Mutations in an antibody Fv designed against the cell division protein ZapA

Target, ZapA from a Rhodospirillaceae bacterium: MSKVPPKAESTAHMTTKVGVTLHGREYIVACDPGEERKLTEIVRLVDSKINEIAGKATNVSETRLFMLTCLLLADELIETRKLSVAGRKADEDLMVAAVNHLRDRVTSIAAQIGRA

Starting Fv: VH: DVQLQESGPSLVKPSQTLSLTCSVTGDSITSGVWSWIRKFPGNRLEYMGYVSQSGSTYYNPSLKSRISITRDTSKNQYYLDLNSVTTEDTATYYCANRSDGYWGQGTLVTVSA VL: DIVLTQSPATLSVTPGNSVSLSCRASQSVEEILHWYQQKSHESPRLLIKFADELESGIPSRFSGSGSGTDFTLSINSVETEDFGMYFCQQKGSRVATFGGGTKLEIK

The site on ZapA combines strands and a connecting loop, from Lys17 to Ile28, with a helical face from Arg37 to Asn51. On the helix, heavy-chain Ser52 and Ser54 hydrogen bond to Asp47. Heavy-chain Tyr50 and Arg98 meet target Thr21 and Gly24, while the light chain gathers around target Glu26. Numbering is sequential along each chain and follows no antibody scheme. All structures and outcomes here are model predictions, and none comes from an experiment.

Each candidate is compared with the working design, the best so far, which is initially the starting Fv. The first carries heavy-chain Ser31Asp and Ser54Asn. Ser31 grazes target Thr40, and Ser54 bonds to target Asp47 while resting on Ser48. The predicted effect is negative. Asp31 forms a salt bridge with target Arg44 and Asn54 lies against it, but neither position 52 nor 54 now bonds to Asp47. Losing hydroxyl donors to that carboxylate probably outweighs the new charge pair.

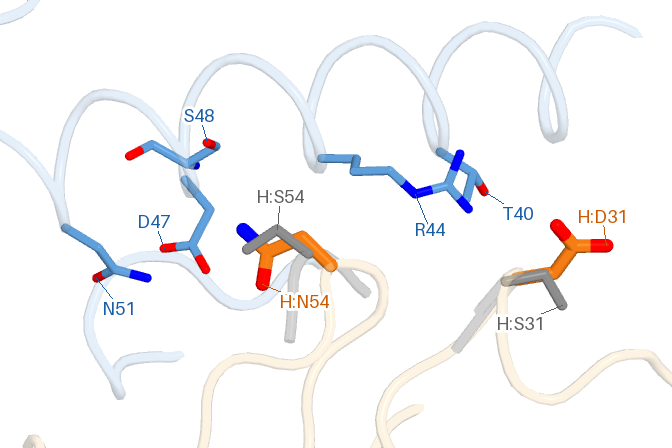
Heavy-chain Ser54Asn and Ser31Asp are shown near target Thr40, Arg44 and Asp47, with old side chains gray, new ones orange and target residues blue. Throughout, dashed lines are the polar contacts of just the one model drawn; a bond that most other predictions lack is treated as absent in the text.

Heavy-chain Gln53Glu and Tyr58Trp come next. Gln53 lies against target Arg44, and Tyr58 has no stable partner. This pair has a negative predicted effect. Glu53 stays on Arg44 without a salt bridge, Trp58 finds no lasting contact, and heavy-chain Ser54 loses its bond to Asp47. That loss may be the cost, though neither mutation can be singled out.

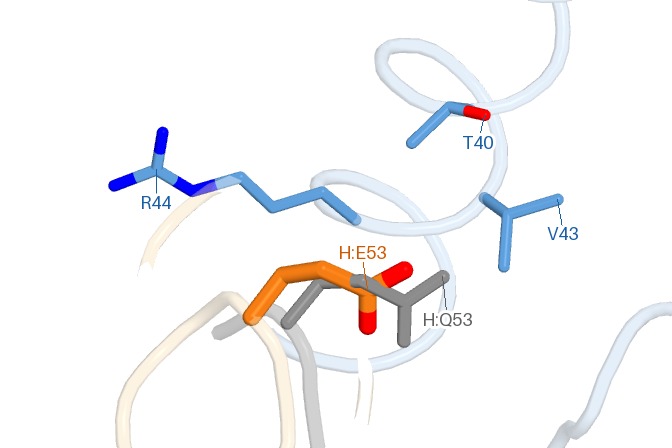
Heavy-chain Gln53Glu is shown beside target Thr40, Val43 and Arg44.

The third candidate joins heavy-chain Ser31Thr, at the edge of target Thr40, with light-chain Lys91His, where the lysine pairs backbone to backbone with target Glu26. The predicted effect is negative. His91 keeps that pairing and bonds to the target Gly24 backbone, while heavy-chain Arg98 leaves its bonds with Thr21 and Gly24 for a salt bridge with Glu26. The ring may displace the arginine from a better arrangement.

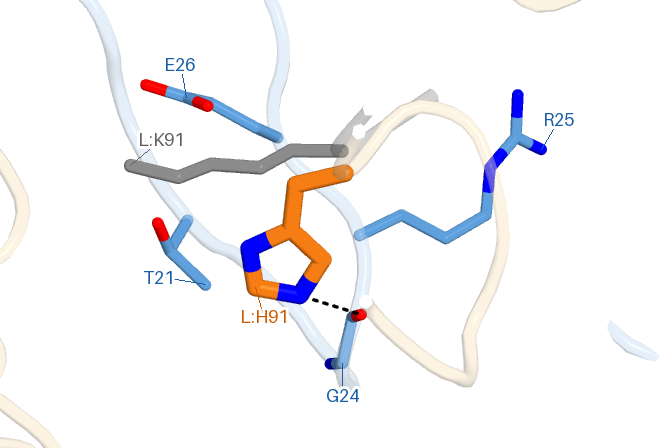
Light-chain Lys91His is shown with target Thr21, Gly24, Arg25 and Glu26.

Heavy-chain Ser56Thr is then combined with light-chain Lys91Leu, Ser93Gly and Arg94Gln. On the target, Ser56 touches Asn51, Lys91 pairs with Glu26, Ser93 skims Gly24 and Arg25, and Arg94 contacts His23 and Arg25. The predicted effect is neutral, and the working design stands. Thr56 adds a bond to Asp47, and Leu91 and Gln94 preserve the bonds to the target backbone, but light-chain His34 loses its bond to Glu26. Gains and losses appear to cancel.

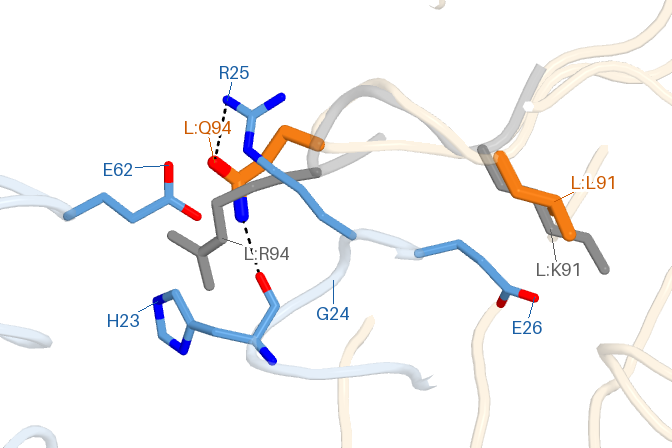
Light-chain Arg94Gln and Lys91Leu are shown along target His23 to Glu26.

Another candidate carries heavy-chain Ser52Thr and Ser54Gly with light-chain Ile32Val and Gly92Phe. The serines bond to target Asp47, Ile32 covers target Glu26 and Ile28, and the Gly92 backbone bonds to target Arg25. Together they have a negative predicted effect. The Fv shifts, taking Thr52 to target His23 and Gly54 to Asn51, and the shorter Val32 misses Ile28. Giving up Asp47 and some hydrophobic contact is a plausible cause.

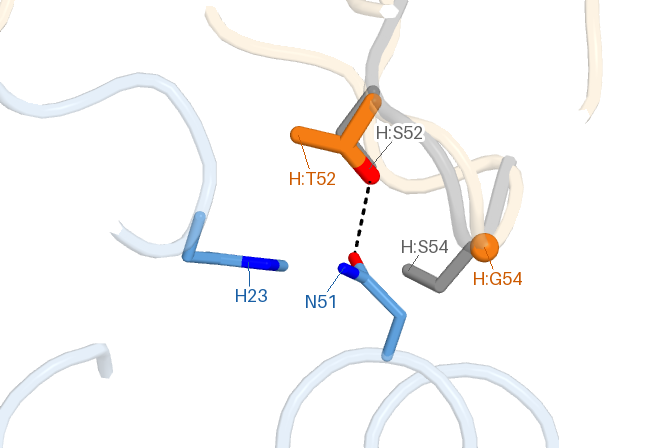
Heavy-chain Ser54Gly and Ser52Thr are shown near target His23 and Asn51, with the old binder overlaid on the new pose.

Light-chain Ile32Leu and Ser93Thr alter the residue over target Glu26 and Ile28 and the one skimming Gly24 and Arg25. The predicted effect is negative. Both keep their partners, yet heavy-chain Ser54 loses its bond to Asp47, and heavy-chain Tyr50 and Arg98 loosen their hold on Thr21. Different branching at position 32 may change how the whole Fv sits.

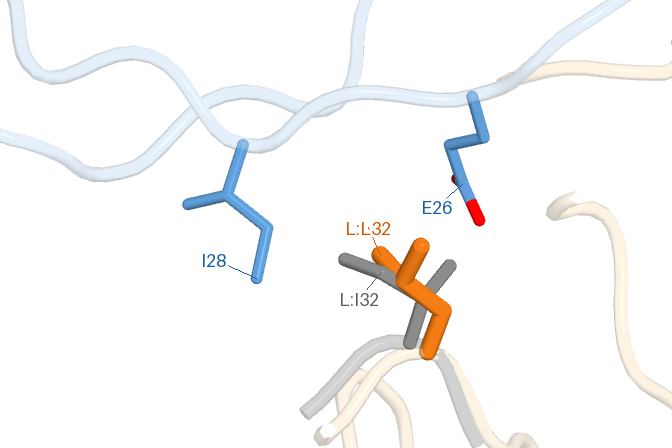
Light-chain Ile32Leu is shown against target Glu26 and Ile28.

The seventh candidate makes heavy-chain Ser31Ala, Ser52Gly, Ser54Asp and Ser56Leu. These serines line the target helix at Thr40, Asp47, Ser48 and Asn51. Replacing them has a negative predicted effect. Asp54 forms a salt bridge with target Arg44 and Leu56 rests on Ser48, but Ala31 and Gly52 make no stable contact. A charge pair with Arg44 again seems a poor exchange for the bonds to Asp47.

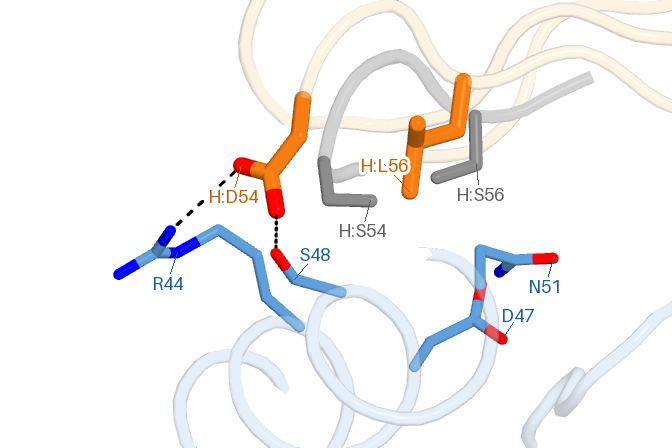
Heavy-chain Ser54Asp and Ser56Leu are shown with target Arg44, Asp47, Ser48 and Asn51.

Heavy-chain Ser54Asp and light-chain Ile32Leu are next tried together, changing a donor to target Asp47 and the cover over target Glu26 and Ile28. The predicted effect is strongly negative. Leu32 extends to target Tyr27, but Asp54 only brushes the helix, heavy-chain Ser52 also lets go of Asp47, and contacts with Thr21 are lost. A carboxylate near Asp47 is probably repelled, and here it has no salt bridge to compensate.

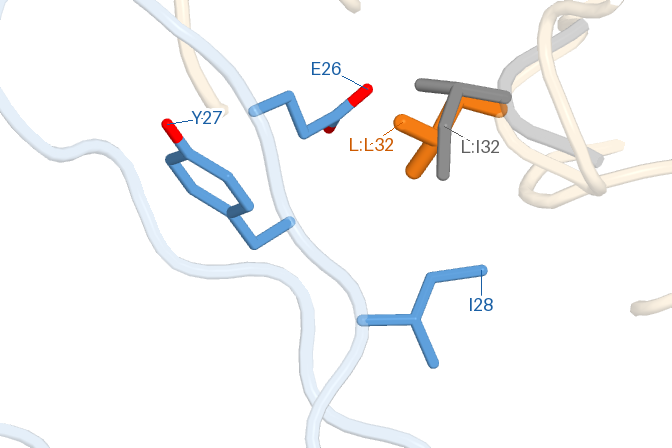
Light-chain Ile32Leu is shown with target Glu26, Tyr27 and Ile28.

Heavy-chain Ser31Asp and Ser56Asn replace serines beside target Thr40 and Asn51, respectively. Their predicted effect is neutral, so the starting Fv remains the working design. Asp31 forms a salt bridge with target Arg44, and Asn56 bonds to Asp47 and Asn51. The contacts do not explain why these additions bring no gain. The result does suggest that Ser54Asn is the liability in the first candidate.

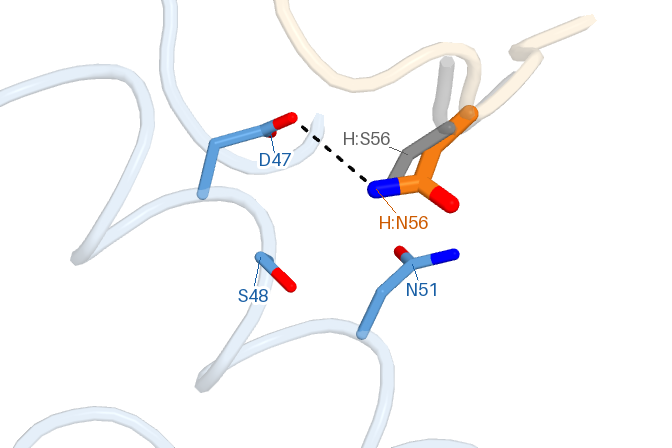
Heavy-chain Ser56Asn is shown near target Asp47, Ser48 and Asn51.

The tenth candidate pairs heavy-chain Ser56Ala with light-chain Lys91Asn, at residues touching target Asn51 and Glu26, respectively. The predicted effect is positive, and both mutations enter the working design. Ala56 still touches Asn51, so that contact needs no hydroxyl. Asn91 retains the backbone pairing and adds a hydrogen bond to Glu26. A short amide suited to this acidic residue may explain the gain, although it is not tested alone.

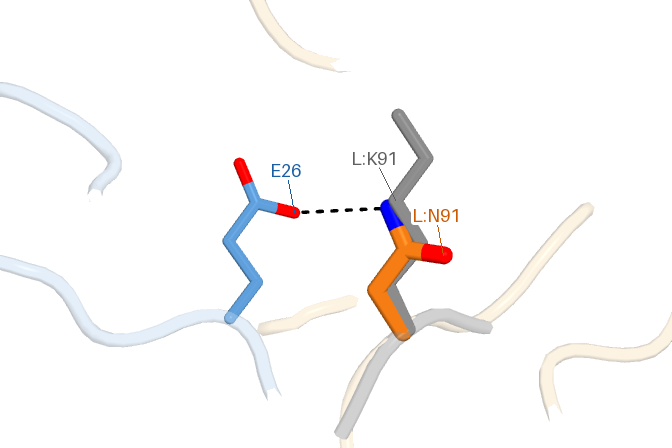
Light-chain Lys91Asn is shown beside target Glu26.

Heavy-chain Thr30Arg and Ser31Tyr follow. In the working design, the Thr30 backbone bonds to target Arg44, and Ser31 just reaches Thr40. Here the predicted effect is negative. Tyr31 spreads over target Arg37, Thr40 and Glu41, but Arg30 brings a positive charge close to Arg44, and heavy-chain Arg98 loses its bond to Gly24. Repulsion may outweigh whatever the aromatic ring contributes.

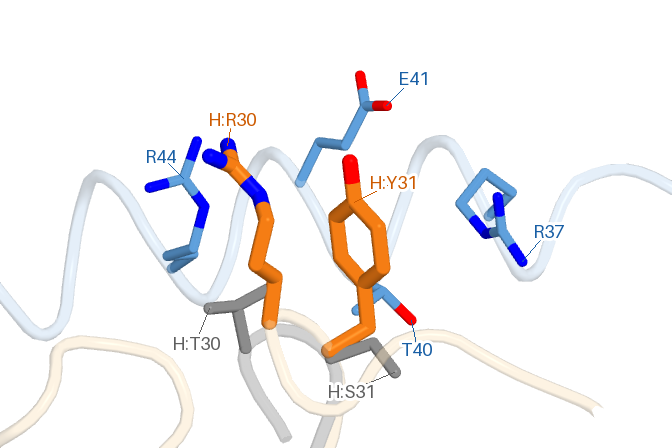
Heavy-chain Ser31Tyr and Thr30Arg are shown with target Arg37, Thr40, Glu41 and Arg44.

The next candidate combines heavy-chain Ser52Leu, Ala56Gly and Ser99Phe with light-chain Phe50Tyr. On the target, Ser52 bonds to Asp47, Ala56 touches Asn51, Ser99 grazes Gly19, and Phe50 lies across Val18, Gly19, Glu26 and Ile28. A strongly negative predicted effect results. The Fv can no longer be placed reliably, so no new contacts can be read. Bulky replacements for the serines might crowd the interface, but the cause is unresolved.

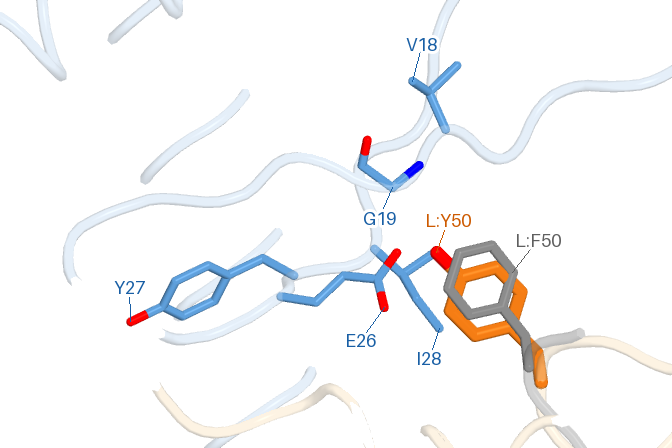
Light-chain Phe50Tyr is shown near target Val18, Gly19, Glu26 and Ile28, with the variant overlaid on the earlier pose.

Heavy-chain Tyr58Arg and Ser99His change a tyrosine with no stable partner and the serine grazing target Gly19. The predicted effect is positive, and both are carried forward. Arg58 reaches target His23 and Gly24. His99 lies over the target strands, hydrogen bonding to Thr21, Glu26 and the Gly19 backbone. An imidazole can both donate and accept hydrogen bonds, which likely suits this polar patch, though either mutation may contribute.

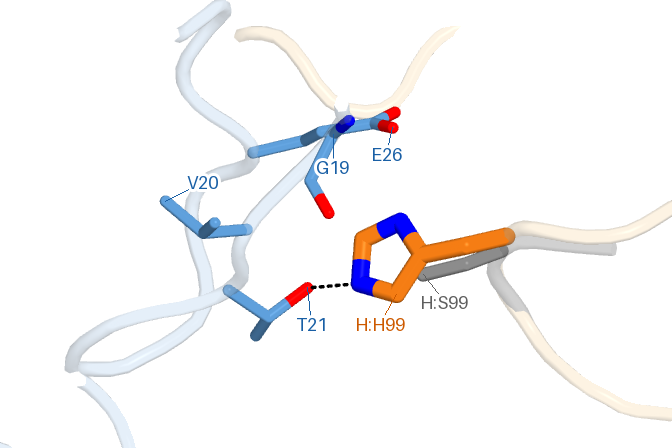
Heavy-chain Ser99His is shown with target Gly19, Val20, Thr21 and Glu26.

Heavy-chain Arg98Leu is then paired with light-chain Ser93Lys. Arg98 bonds to target Thr21 and the Gly24 backbone, whereas Ser93 only skims Gly24 and Arg25. The predicted effect is strongly negative, and no dependable binding geometry emerges. A leucine side chain cannot supply the arginine's hydrogen bonds, and lysine would add positive charge near target Arg25. Either could be responsible.

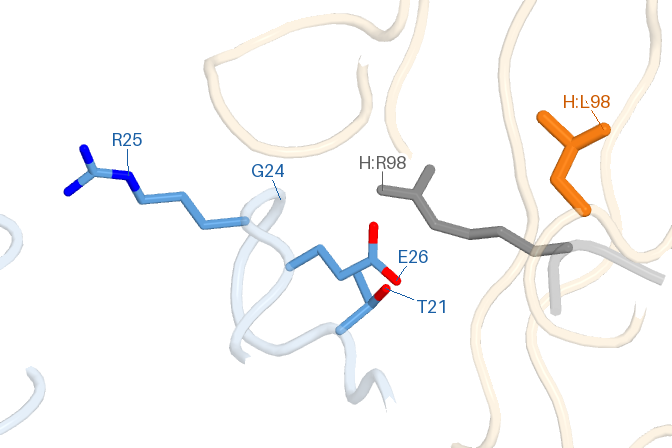
Heavy-chain Arg98Leu is shown near target Thr21, Gly24, Arg25 and Glu26.

A further candidate carries heavy-chain Ser31Trp, Gly32Ser and Gln53Glu with light-chain Arg94Gln. Ser31 brushes target Thr40, Gly32 has no stable partner, Gln53 rests on target Arg44, and Arg94 lies against target His23 and the like-charged Arg25. The predicted effect is positive, and this becomes the working design. Trp31 covers target Arg37, Thr40 and Glu41, Glu53 touches Thr40 and bonds to Arg44 through its backbone, and Ser32 remains unengaged. Gln94 makes only faint contact. Broader helix coverage and relief of repulsion at Arg25 are both plausible, and cannot be separated.

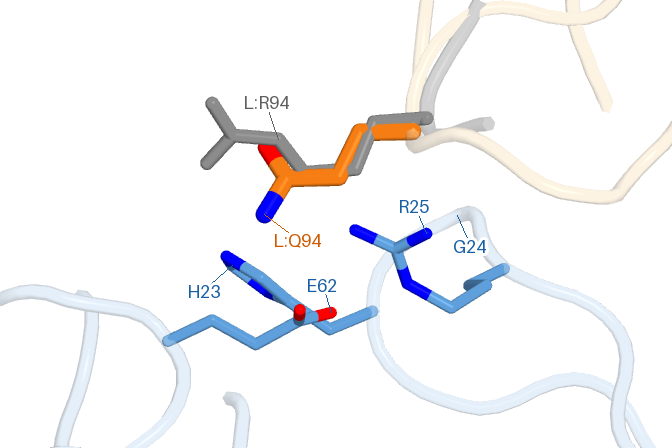
Light-chain Arg94Gln is shown with target His23, Gly24, Arg25 and Glu62.

This candidate is the best overall, with heavy-chain Ser31Trp, Gly32Ser, Gln53Glu, Ser56Ala, Tyr58Arg and Ser99His and light-chain Lys91Asn and Arg94Gln. Relative to the starting Fv, their combined predicted effect is strongly positive, and the interface is modelled with confidence.

Final design: VH: DVQLQESGPSLVKPSQTLSLTCSVTGDSITWSVWSWIRKFPGNRLEYMGYVSESGATRYNPSLKSRISITRDTSKNQYYLDLNSVTTEDTATYYCANRHDGYWGQGTLVTVSA VL: DIVLTQSPATLSVTPGNSVSLSCRASQSVEEILHWYQQKSHESPRLLIKFADELESGIPSRFSGSGSGTDFTLSINSVETEDFGMYFCQQNGSQVATFGGGTKLEIK

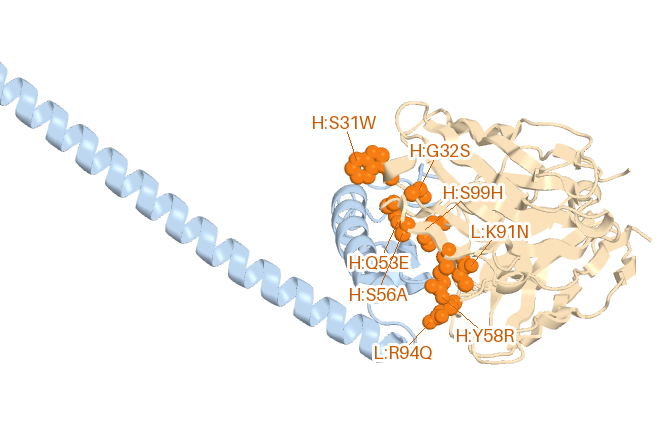
The final complex is shown with the target pale blue, the binder pale orange and the side chains that differ from the start as orange spheres.

On the ZapA helix, the predictions favor small hydroxyl donors at heavy-chain 52 and 54, facing target Asp47. Every candidate that replaces either serine fares worse, even with a new salt bridge to target Arg44. Heavy-chain 56 accepts alanine, threonine or asparagine. Tryptophan at heavy-chain 31 covers target Arg37, Thr40 and Glu41 in the best design.

On the strands and loop, the predictions favor hydrogen bonding to target Thr21, Gly24 and Glu26, supplied by heavy-chain Tyr50, Arg98 and His99 and light-chain His34 and Asn91. Hydrophobic light-chain Ile32 and Phe50 cover target Ile28, and the long, polar heavy-chain Arg58 reaches target His23. The predictions disfavor acid close to target Asp47, added positive charge beside target Arg44 or Arg25, leucine or valine at light-chain 32, and loss of heavy-chain Arg98. Because the mutations all come in groups, these preferences for individual positions remain inferences.